# Substitutions in a nanobody against an aminoglycoside phosphotransferase domain

Our target is an aminoglycoside phosphotransferase domain-containing protein from Actinomycetes.

Target sequence: MIHGDAWQGNLVVPRSTDPVLLDLDKVSLGQREWDLVQLAVDYTDFRRITDSQYRDFVDAYGGYDVTRWSGYRVLADIQELRWVGFAIGRTDSGRAAAAEAHHRIACLRGSIPKPWTWTAL

Starting nanobody, numbered sequentially along the chain: QVQLVESGGGSVQAGGSLRLSCAASGSISSFKAVGWFRQAPGKEREGVAALYIRFNVTYYADSVKGRFTVSLDNAKNTVYLQMNSLKPEDTALYYCAAIKNFPFLPLSAGEYDYWGQGTQVTVSA

Folding the sequences together gives this model.
């Protein structure tokens, strides 16, 4: 099983001075927020990235902090629900996959306090 | 429907370099992430490197960090894996994979929906 925690040491976040490959001004407003939510939930719900890494990400993409937008929690919950659905779809793969699915469901139901740890399936 | 084709594999002596290519037949930007995976004989497929297409955010397995670099050329619809300082342990069939939603674990093969057919890398001592 690959541990998600070891994964954070391998993350490379663009610095504010690096060329940004993503052209955010060409996407719709809702699509921009949807794209930004991925890294933001790692910070707010999983603490897989540090405060300084998240700040670097925000600075690299124009200083816009999606976590302060009133729609953030809705998009974050939707993304996390998708990852729960992924785990549910894998429950036929064995007891470990089923246990992970139940764990993710418990997290979303509020039974487990953040930050959460979700494992590979 | 976008298809992925790997190329650039081959044989090299330890310490050498290879550059793998993953070409997409349609728009690579339709994916949220592209990953490189490898499978050695008798071993499980393992994640090597991944790239979030929209953010230039990259992930590396500990075993390849500092030696391998993943990158994107949007104009060519191609993702590259530059492999330097190759070791015999890097010998494997290398696959490119992609997904249209954000993966929770970008180095987990089970999260990827679109797969290439693989290119062999052999590193001799």
């Amino acid at each position: 099983m690959i541990h998600g925690d070891a994964w954070q040491g391998n993350l490379v976040v663009p610095r504010s001075t690096d060329p940004v490959l993503l052209d955010l001004d060409k996407v719709s407003l809702g699509q921009r927020e949807w794209d930004l939510v991925q890294l933001a939930v790692d910070y707010t719900d999983f603490r897989r990235i540090t405060d300084s890494q998240y700040r670097d990400f925000v600075d690299a993409y124009g200083g816009y902090d999606v976590t302060r937008w009133s729609g953030y929690r809705v998009l974050a919950d939707i993304q996390e629900l998708r990852w729960v659905g992924f785990a549910i779809g894998r429950t036929d793969s064995g007891r470990a996959a089923a246990a992970e699915a139940h764990h993710r469901i418990a997290c979303l139901r509020g039974s487990i306090p953040k930050p959460w740890t979700w494992t590979a399936l | 429907q976008v298809q992925l084709v790997e190329s650039g594999g081959g044989s090299v002596q330890a310490g050498g370099s290879l550059r793998l290519s993953c070409a997409a037949s349609g728009s690579i930007s339709s994916f949220k992430a592209v990953g490189w995976f490898r499978q050695a004989p008798g071993k499980e497929r393992e994640g090597v490197a991944a790239l979030y297409i929209r953010f230039n955010v990259t992930y590396y397995a500990d075993s390849v960090k500092g030696r391998f670099t993943v990158s994107l050329d949007n104009a060519k619809n191609t993702v590259y894996l530059q492999m330097n300082s190759l070791k015999p342990e890097d010998t494997a069939l290398y696959y490119c994979a992609a997904i249209k939603n954000f993966p929770f674990l970008p180095l987990s093969a089970g999260e990827y929906d679109y797969w290439g057919q693989g290119t062999q890398v052999t590193v001799s001592a």

Every structure and every effect on binding here comes from computation, and none is measured.

## F104W and L105N

We begin with two neighbors in the nanobody's CDR3. F104 rests against the target's F46, R48, W83 and W118, with a backbone hydrogen bond to R48, while L105 touches T119 and A120. Engineered into the starting design, F104W and L105N are predicted to tighten binding. This variant becomes the parent, the best design so far, on which we build.

W104 keeps the same partners and the backbone bond, and N105 retains only A120. A larger ring plausibly fills this aromatic pocket more fully, but the substitutions arrive together, so we cannot credit either alone.

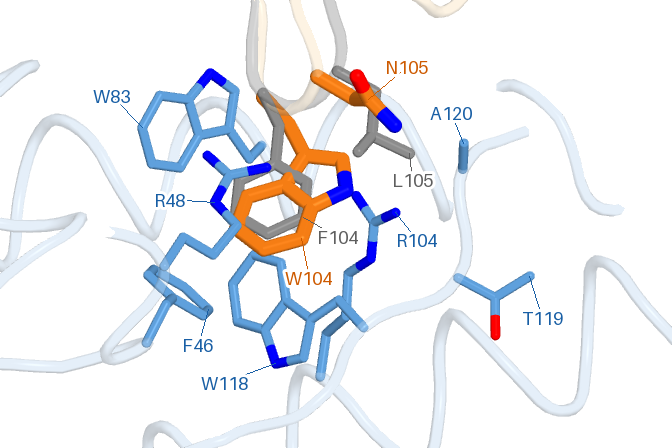
F104W and L105N among target residues F46, R48, W83, R104, W118, T119 and A120, with old side chains in gray, new ones in orange and the target's residues in blue. In every panel, a dashed line is a polar contact in that particular model; a bond that most other predictions lack is treated as absent in the text.

## N101Y

Staying in CDR3, take N101, which in this parent only grazes the target's R82. Within the nanobody, the N101Y change does not appreciably alter its predicted affinity, so we keep the parent.

The tyrosine does lie against R82, as aromatic rings often do with arginine. Apparently that contact adds little here.

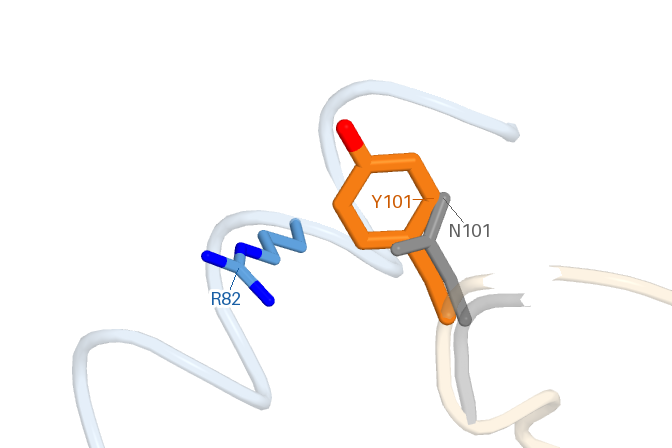
N101Y beside the target's R82.

## Y59K

Now to CDR2, where Y59 makes only glancing contact with the target's L39 and D42. With Y59K in place, modelled binding is weaker than for the parent, and we keep the tyrosine.

Yet the lysine forms a salt bridge with D42. One possibility is that the bridge fails to repay the cost of drawing a charge out of water near hydrophobic residues.

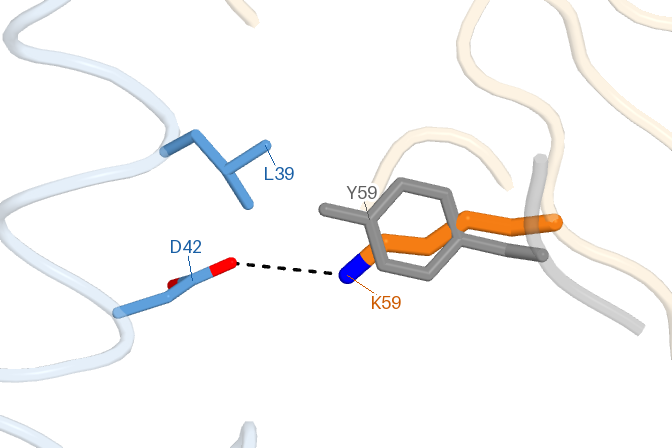
Y59K with the target's L39 and D42.

## E111L

Back in CDR3, E111 leans on the target's F86. Introduced into the parent, E111L is predicted to loosen binding drastically, and it is dropped.

The variant has no reliable pose, so we have no new contacts to inspect. Leucine might seem a natural partner for phenylalanine, and the old contact does not explain the loss. Perhaps the glutamate supports the loop's shape, or its charge suits the target's arginines.

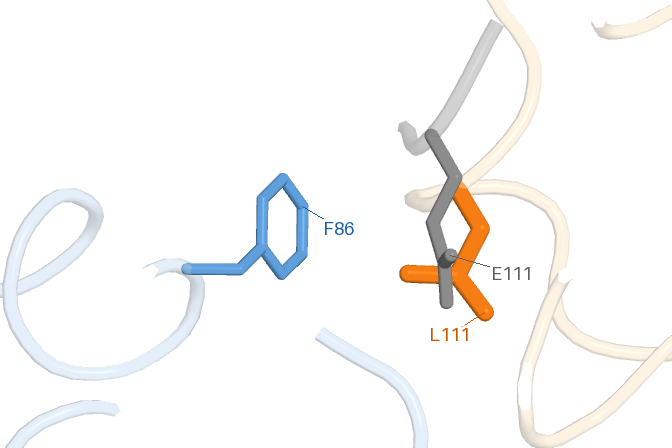
E111L with the target's F86.

## W104V

This step returns to the pocket where the nanobody's W104 meets the target's F46, R48, W83 and W118. The W104V change sharply decreases the computed affinity, so tryptophan stays.

Valine keeps W83, W118 and the backbone bond to R48, but no longer packs against F46 or R48, and the nanobody shifts. Its Y52 gains a hydrogen bond to the target's D42, and its Y59 and P106 reach R48. Meanwhile, F102 and G110 lose their backbone bonds to the target's W83 and R90, and N105 leaves A120. I infer that a large ring here anchors the whole loop.

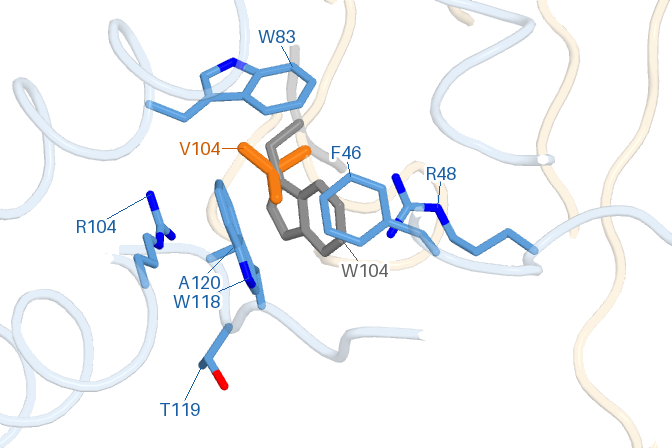
W104V among the target's F46, R48, W83, R104, W118, T119 and A120.

## F102S and E111V

Here are two CDR3 substitutions at once. F102 sits against the target's D35 and Q38 and makes a backbone hydrogen bond to W83, while E111 touches F86. With F102S and E111V in place, binding is expected to be far weaker than for the parent. Neither goes forward.

Again, no trustworthy pose emerges. Since replacing E111 with leucine is damaging by itself, losing the glutamate could be enough, and we cannot tell what the serine does.

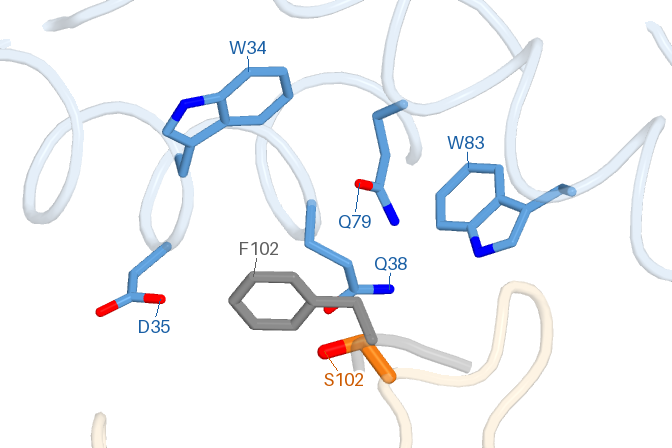
F102S with the target's W34, D35, Q38, Q79 and W83.

## F55I

In CDR2, F55 nestles among the target's D35, L36, F57 and Y61, all in helices. Built into the parent, F55I tightens predicted binding, and we have a new parent.

Isoleucine gives up L36, keeps the other partners and shows a backbone hydrogen bond to Y61. Next door, the nanobody's R54 picks up contact with the target's Q31. A more compact hydrophobic side chain may let this loop settle more comfortably against the helices.

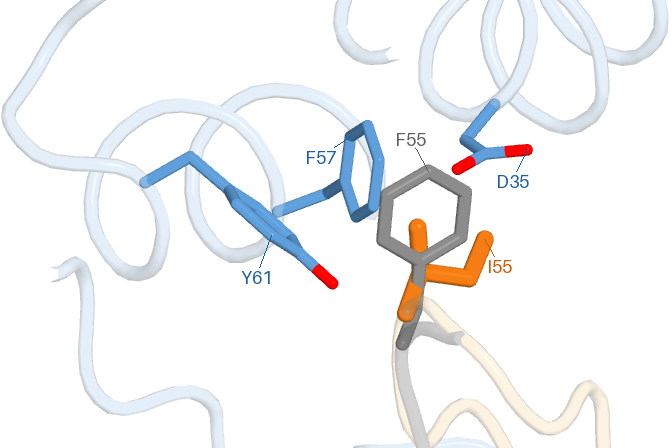
F55I with the target's D35, F57 and Y61, the old binder laid onto the new pose.

## Y59M

In this parent, the nanobody's Y59 just brushes the target's W7, L39 and D42. The Y59M change leaves the modelled affinity essentially unaltered, and the parent stands.

Methionine packs against W7 and L11, and the framework residues Y60, D62 and K65 gain hydrogen bonds to the target's N10, all for no clear benefit. Set beside the lysine result, this suggests that the site accepts uncharged bulk more readily than a positive charge.

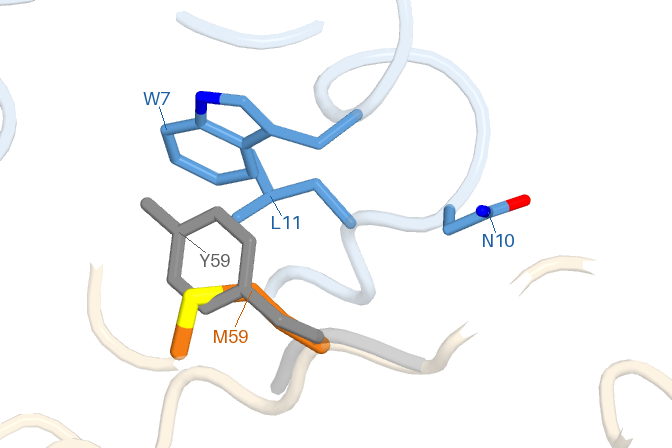
Y59M with the target's W7, N10 and L11, the old binder laid onto the new pose.

## T58I

Its CDR2 neighbor T58 has no consistent contact with the target in the parent. With T58I in place, computed binding is about the same, so we keep threonine.

I58 forms a backbone-to-backbone hydrogen bond with the target's V12. The nanobody's N56 reaches P14, and its Y60 and D62 bond to N10, while its R54 loses Q31. The bond to V12 needs no particular side chain, and the starting design makes it with threonine, which may be why little changes.

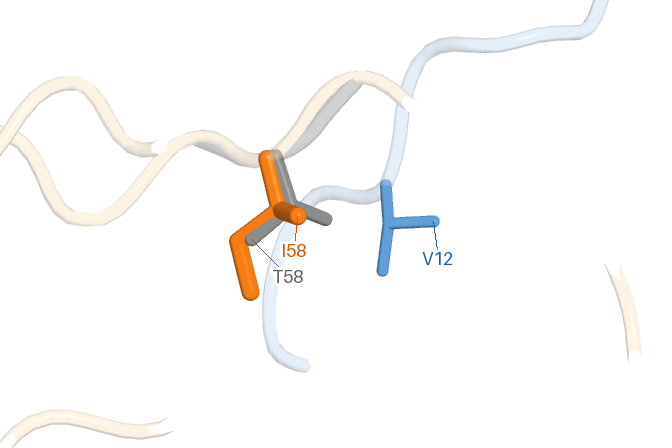
T58I beside the target's V12, the old binder laid onto the new pose.

## F102T

Now we change F102 alone, the CDR3 ring that lies on the target's D35 and Q38 and bonds through its backbone to W83. Engineered into the parent, F102T is predicted to preserve binding. Without a gain, it is not carried forward.

Threonine keeps the backbone bond, packs against Q38 and W83, and adds a hydrogen bond to Q79, though the nanobody's R54 slips off Q31. The new polar contact may make up for the missing ring.

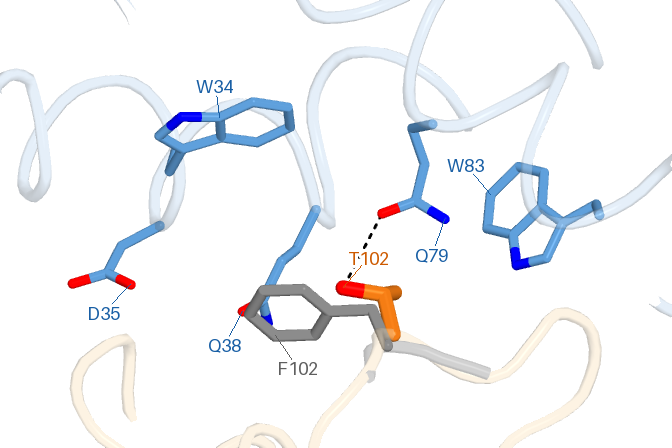
F102T with the target's W34, D35, Q38, Q79 and W83.

## Y52N

The target's Q38 also touches Y52, in CDR2. Within the nanobody, Y52N makes no real difference to the expected affinity, and the parent is unchanged.

Asparagine hardly reaches Q38. The nanobody's R54 also loses Q31, and its F102 loses D35. These contacts seem dispensable, perhaps because CDR3 also holds Q38.

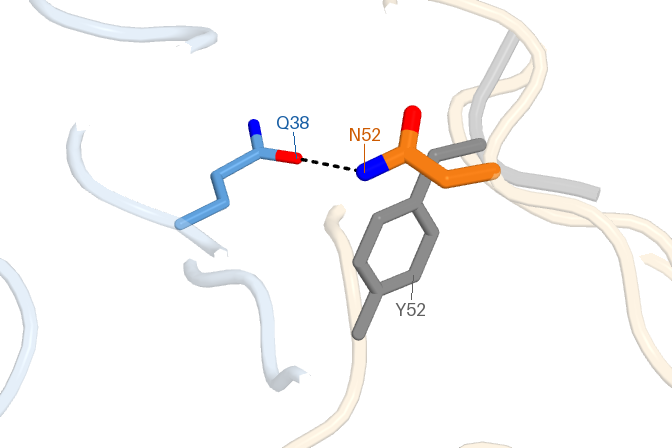
Y52N beside the target's Q38.

## N101T

In the current parent, N101 of CDR3 hydrogen-bonds to the target's R82. With N101T in place, predicted binding roughly matches the parent's, so asparagine remains.

Threonine makes no lasting contact at all. With asparagine, tyrosine and threonine faring alike, this position probably carries little of the interface.

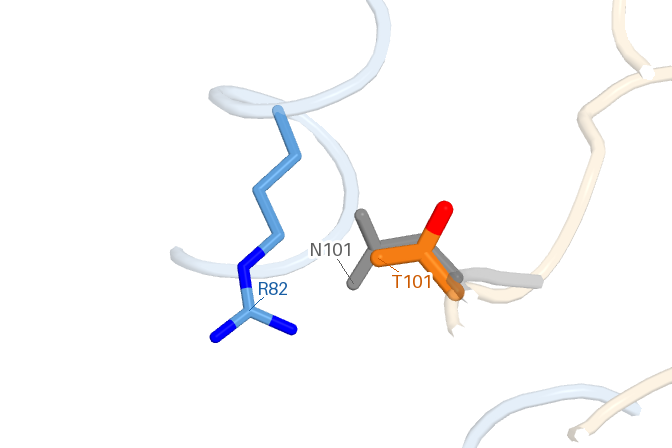
N101T beside the target's R82.

## I28F and V57I

This step pairs I28 in CDR1, which has no regular target contact, with V57 in CDR2, which touches the target's F57. Placed in the parent, I28F and V57I preserve modelled binding, and neither is adopted.

F28 still finds no steady partner, while I57 touches the target's L11 as well as F57. The nanobody's K65 gains contact with N10, and its N105 and P106 with W7. The extra contacts bring no evident advantage, though we cannot separate the two substitutions.

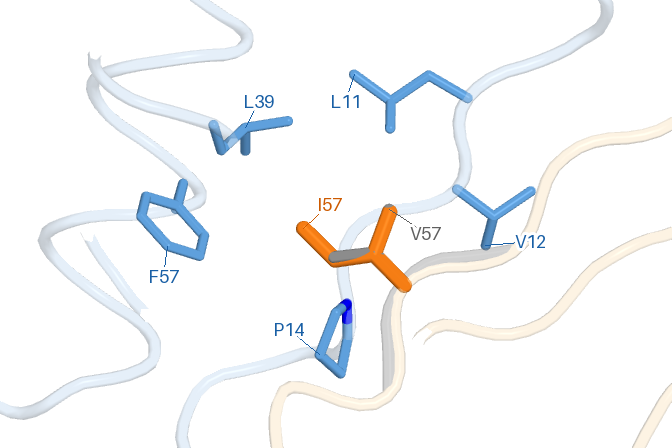
V57I with the target's L11, V12, P14, L39 and F57, the old binder laid onto the new pose.

## F102Y

Consider the nanobody's F102 again, resting on the target's D35 and Q38 with its backbone bonded to W83. The F102Y change increases the predicted affinity, and this variant becomes the parent.

Tyrosine keeps all those contacts and adds a hydrogen bond to D35, while the neighboring N101 now packs against the target's R82. The hydroxyl is the likely reason. Threonine gains a bond but gives up the ring, whereas tyrosine offers both.

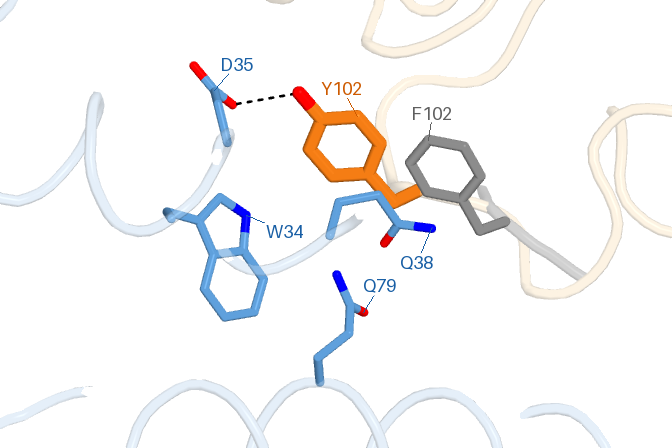
F102Y with the target's W34, D35, Q38 and Q79.

## Y102K

The nanobody's Y102 now bonds to the target's D35, lies against D35 and Q38, and holds W83 through its backbone. With Y102K in place, binding is predicted to be much weaker than for the parent, so tyrosine stays.

No dependable pose is found, even though lysine could in principle pair with D35. Since threonine is tolerated, losing the ring is unlikely to be the whole story. A positive charge may be unwelcome in this snug site, with the target's R82 in the vicinity.

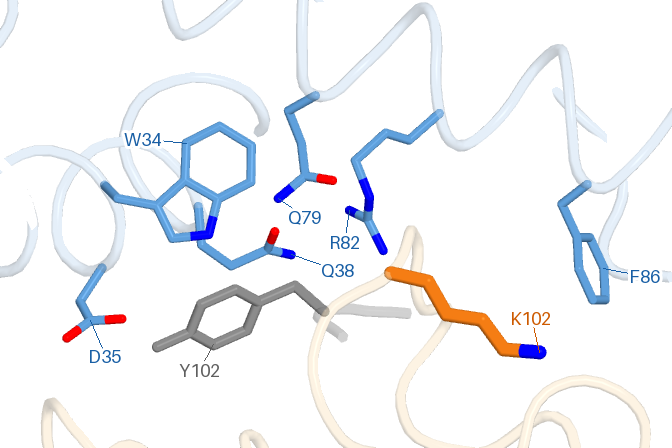
Y102K with the target's W34, D35, Q38, Q79, R82 and F86, the variant laid onto the earlier design's pose.

## The resulting design

The best design overall carries F55I, F102Y, F104W and L105N. Its interface is modelled with confidence, and its predicted binding is far stronger than the starting nanobody's.

Final sequence: QVQLVESGGGSVQAGGSLRLSCAASGSISSFKAVGWFRQAPGKEREGVAALYIRINVTYYADSVKGRFTVSLDNAKNTVYLQMNSLKPEDTALYYCAAIKNYPWNPLSAGEYDYWGQGTQVTVSA

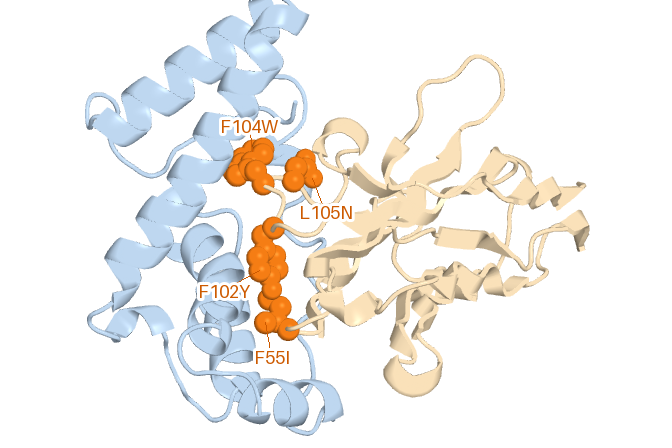
The whole final complex, with the target in pale blue, the binder in pale orange and side chains that differ from the start as orange spheres.

## What this target wants

In CDR3, the predictions favor a large aromatic residue at 104, filling the pocket of the target's F46, R48, W83 and W118. Tryptophan serves here, although its gain is seen only together with N105. At 102 they favor tyrosine, which both packs against the target's D35 and bonds to it. At 111 they favor keeping glutamate, for reasons the contacts leave unclear.

In CDR2, they favor a compact hydrophobic isoleucine at 55, against the target's F57 and Y61, and an uncharged residue at 59. The nanobody's R54 forms a salt bridge with D35, but its importance is untested. Positions 52, 58 and 101 tolerate the substitutions tried, as do 28 and 57 when changed together.

The predictions argue against a small residue like valine at 104, an aliphatic replacement for E111, and lysine at 59 or 102, however inviting a nearby aspartate on the target may look.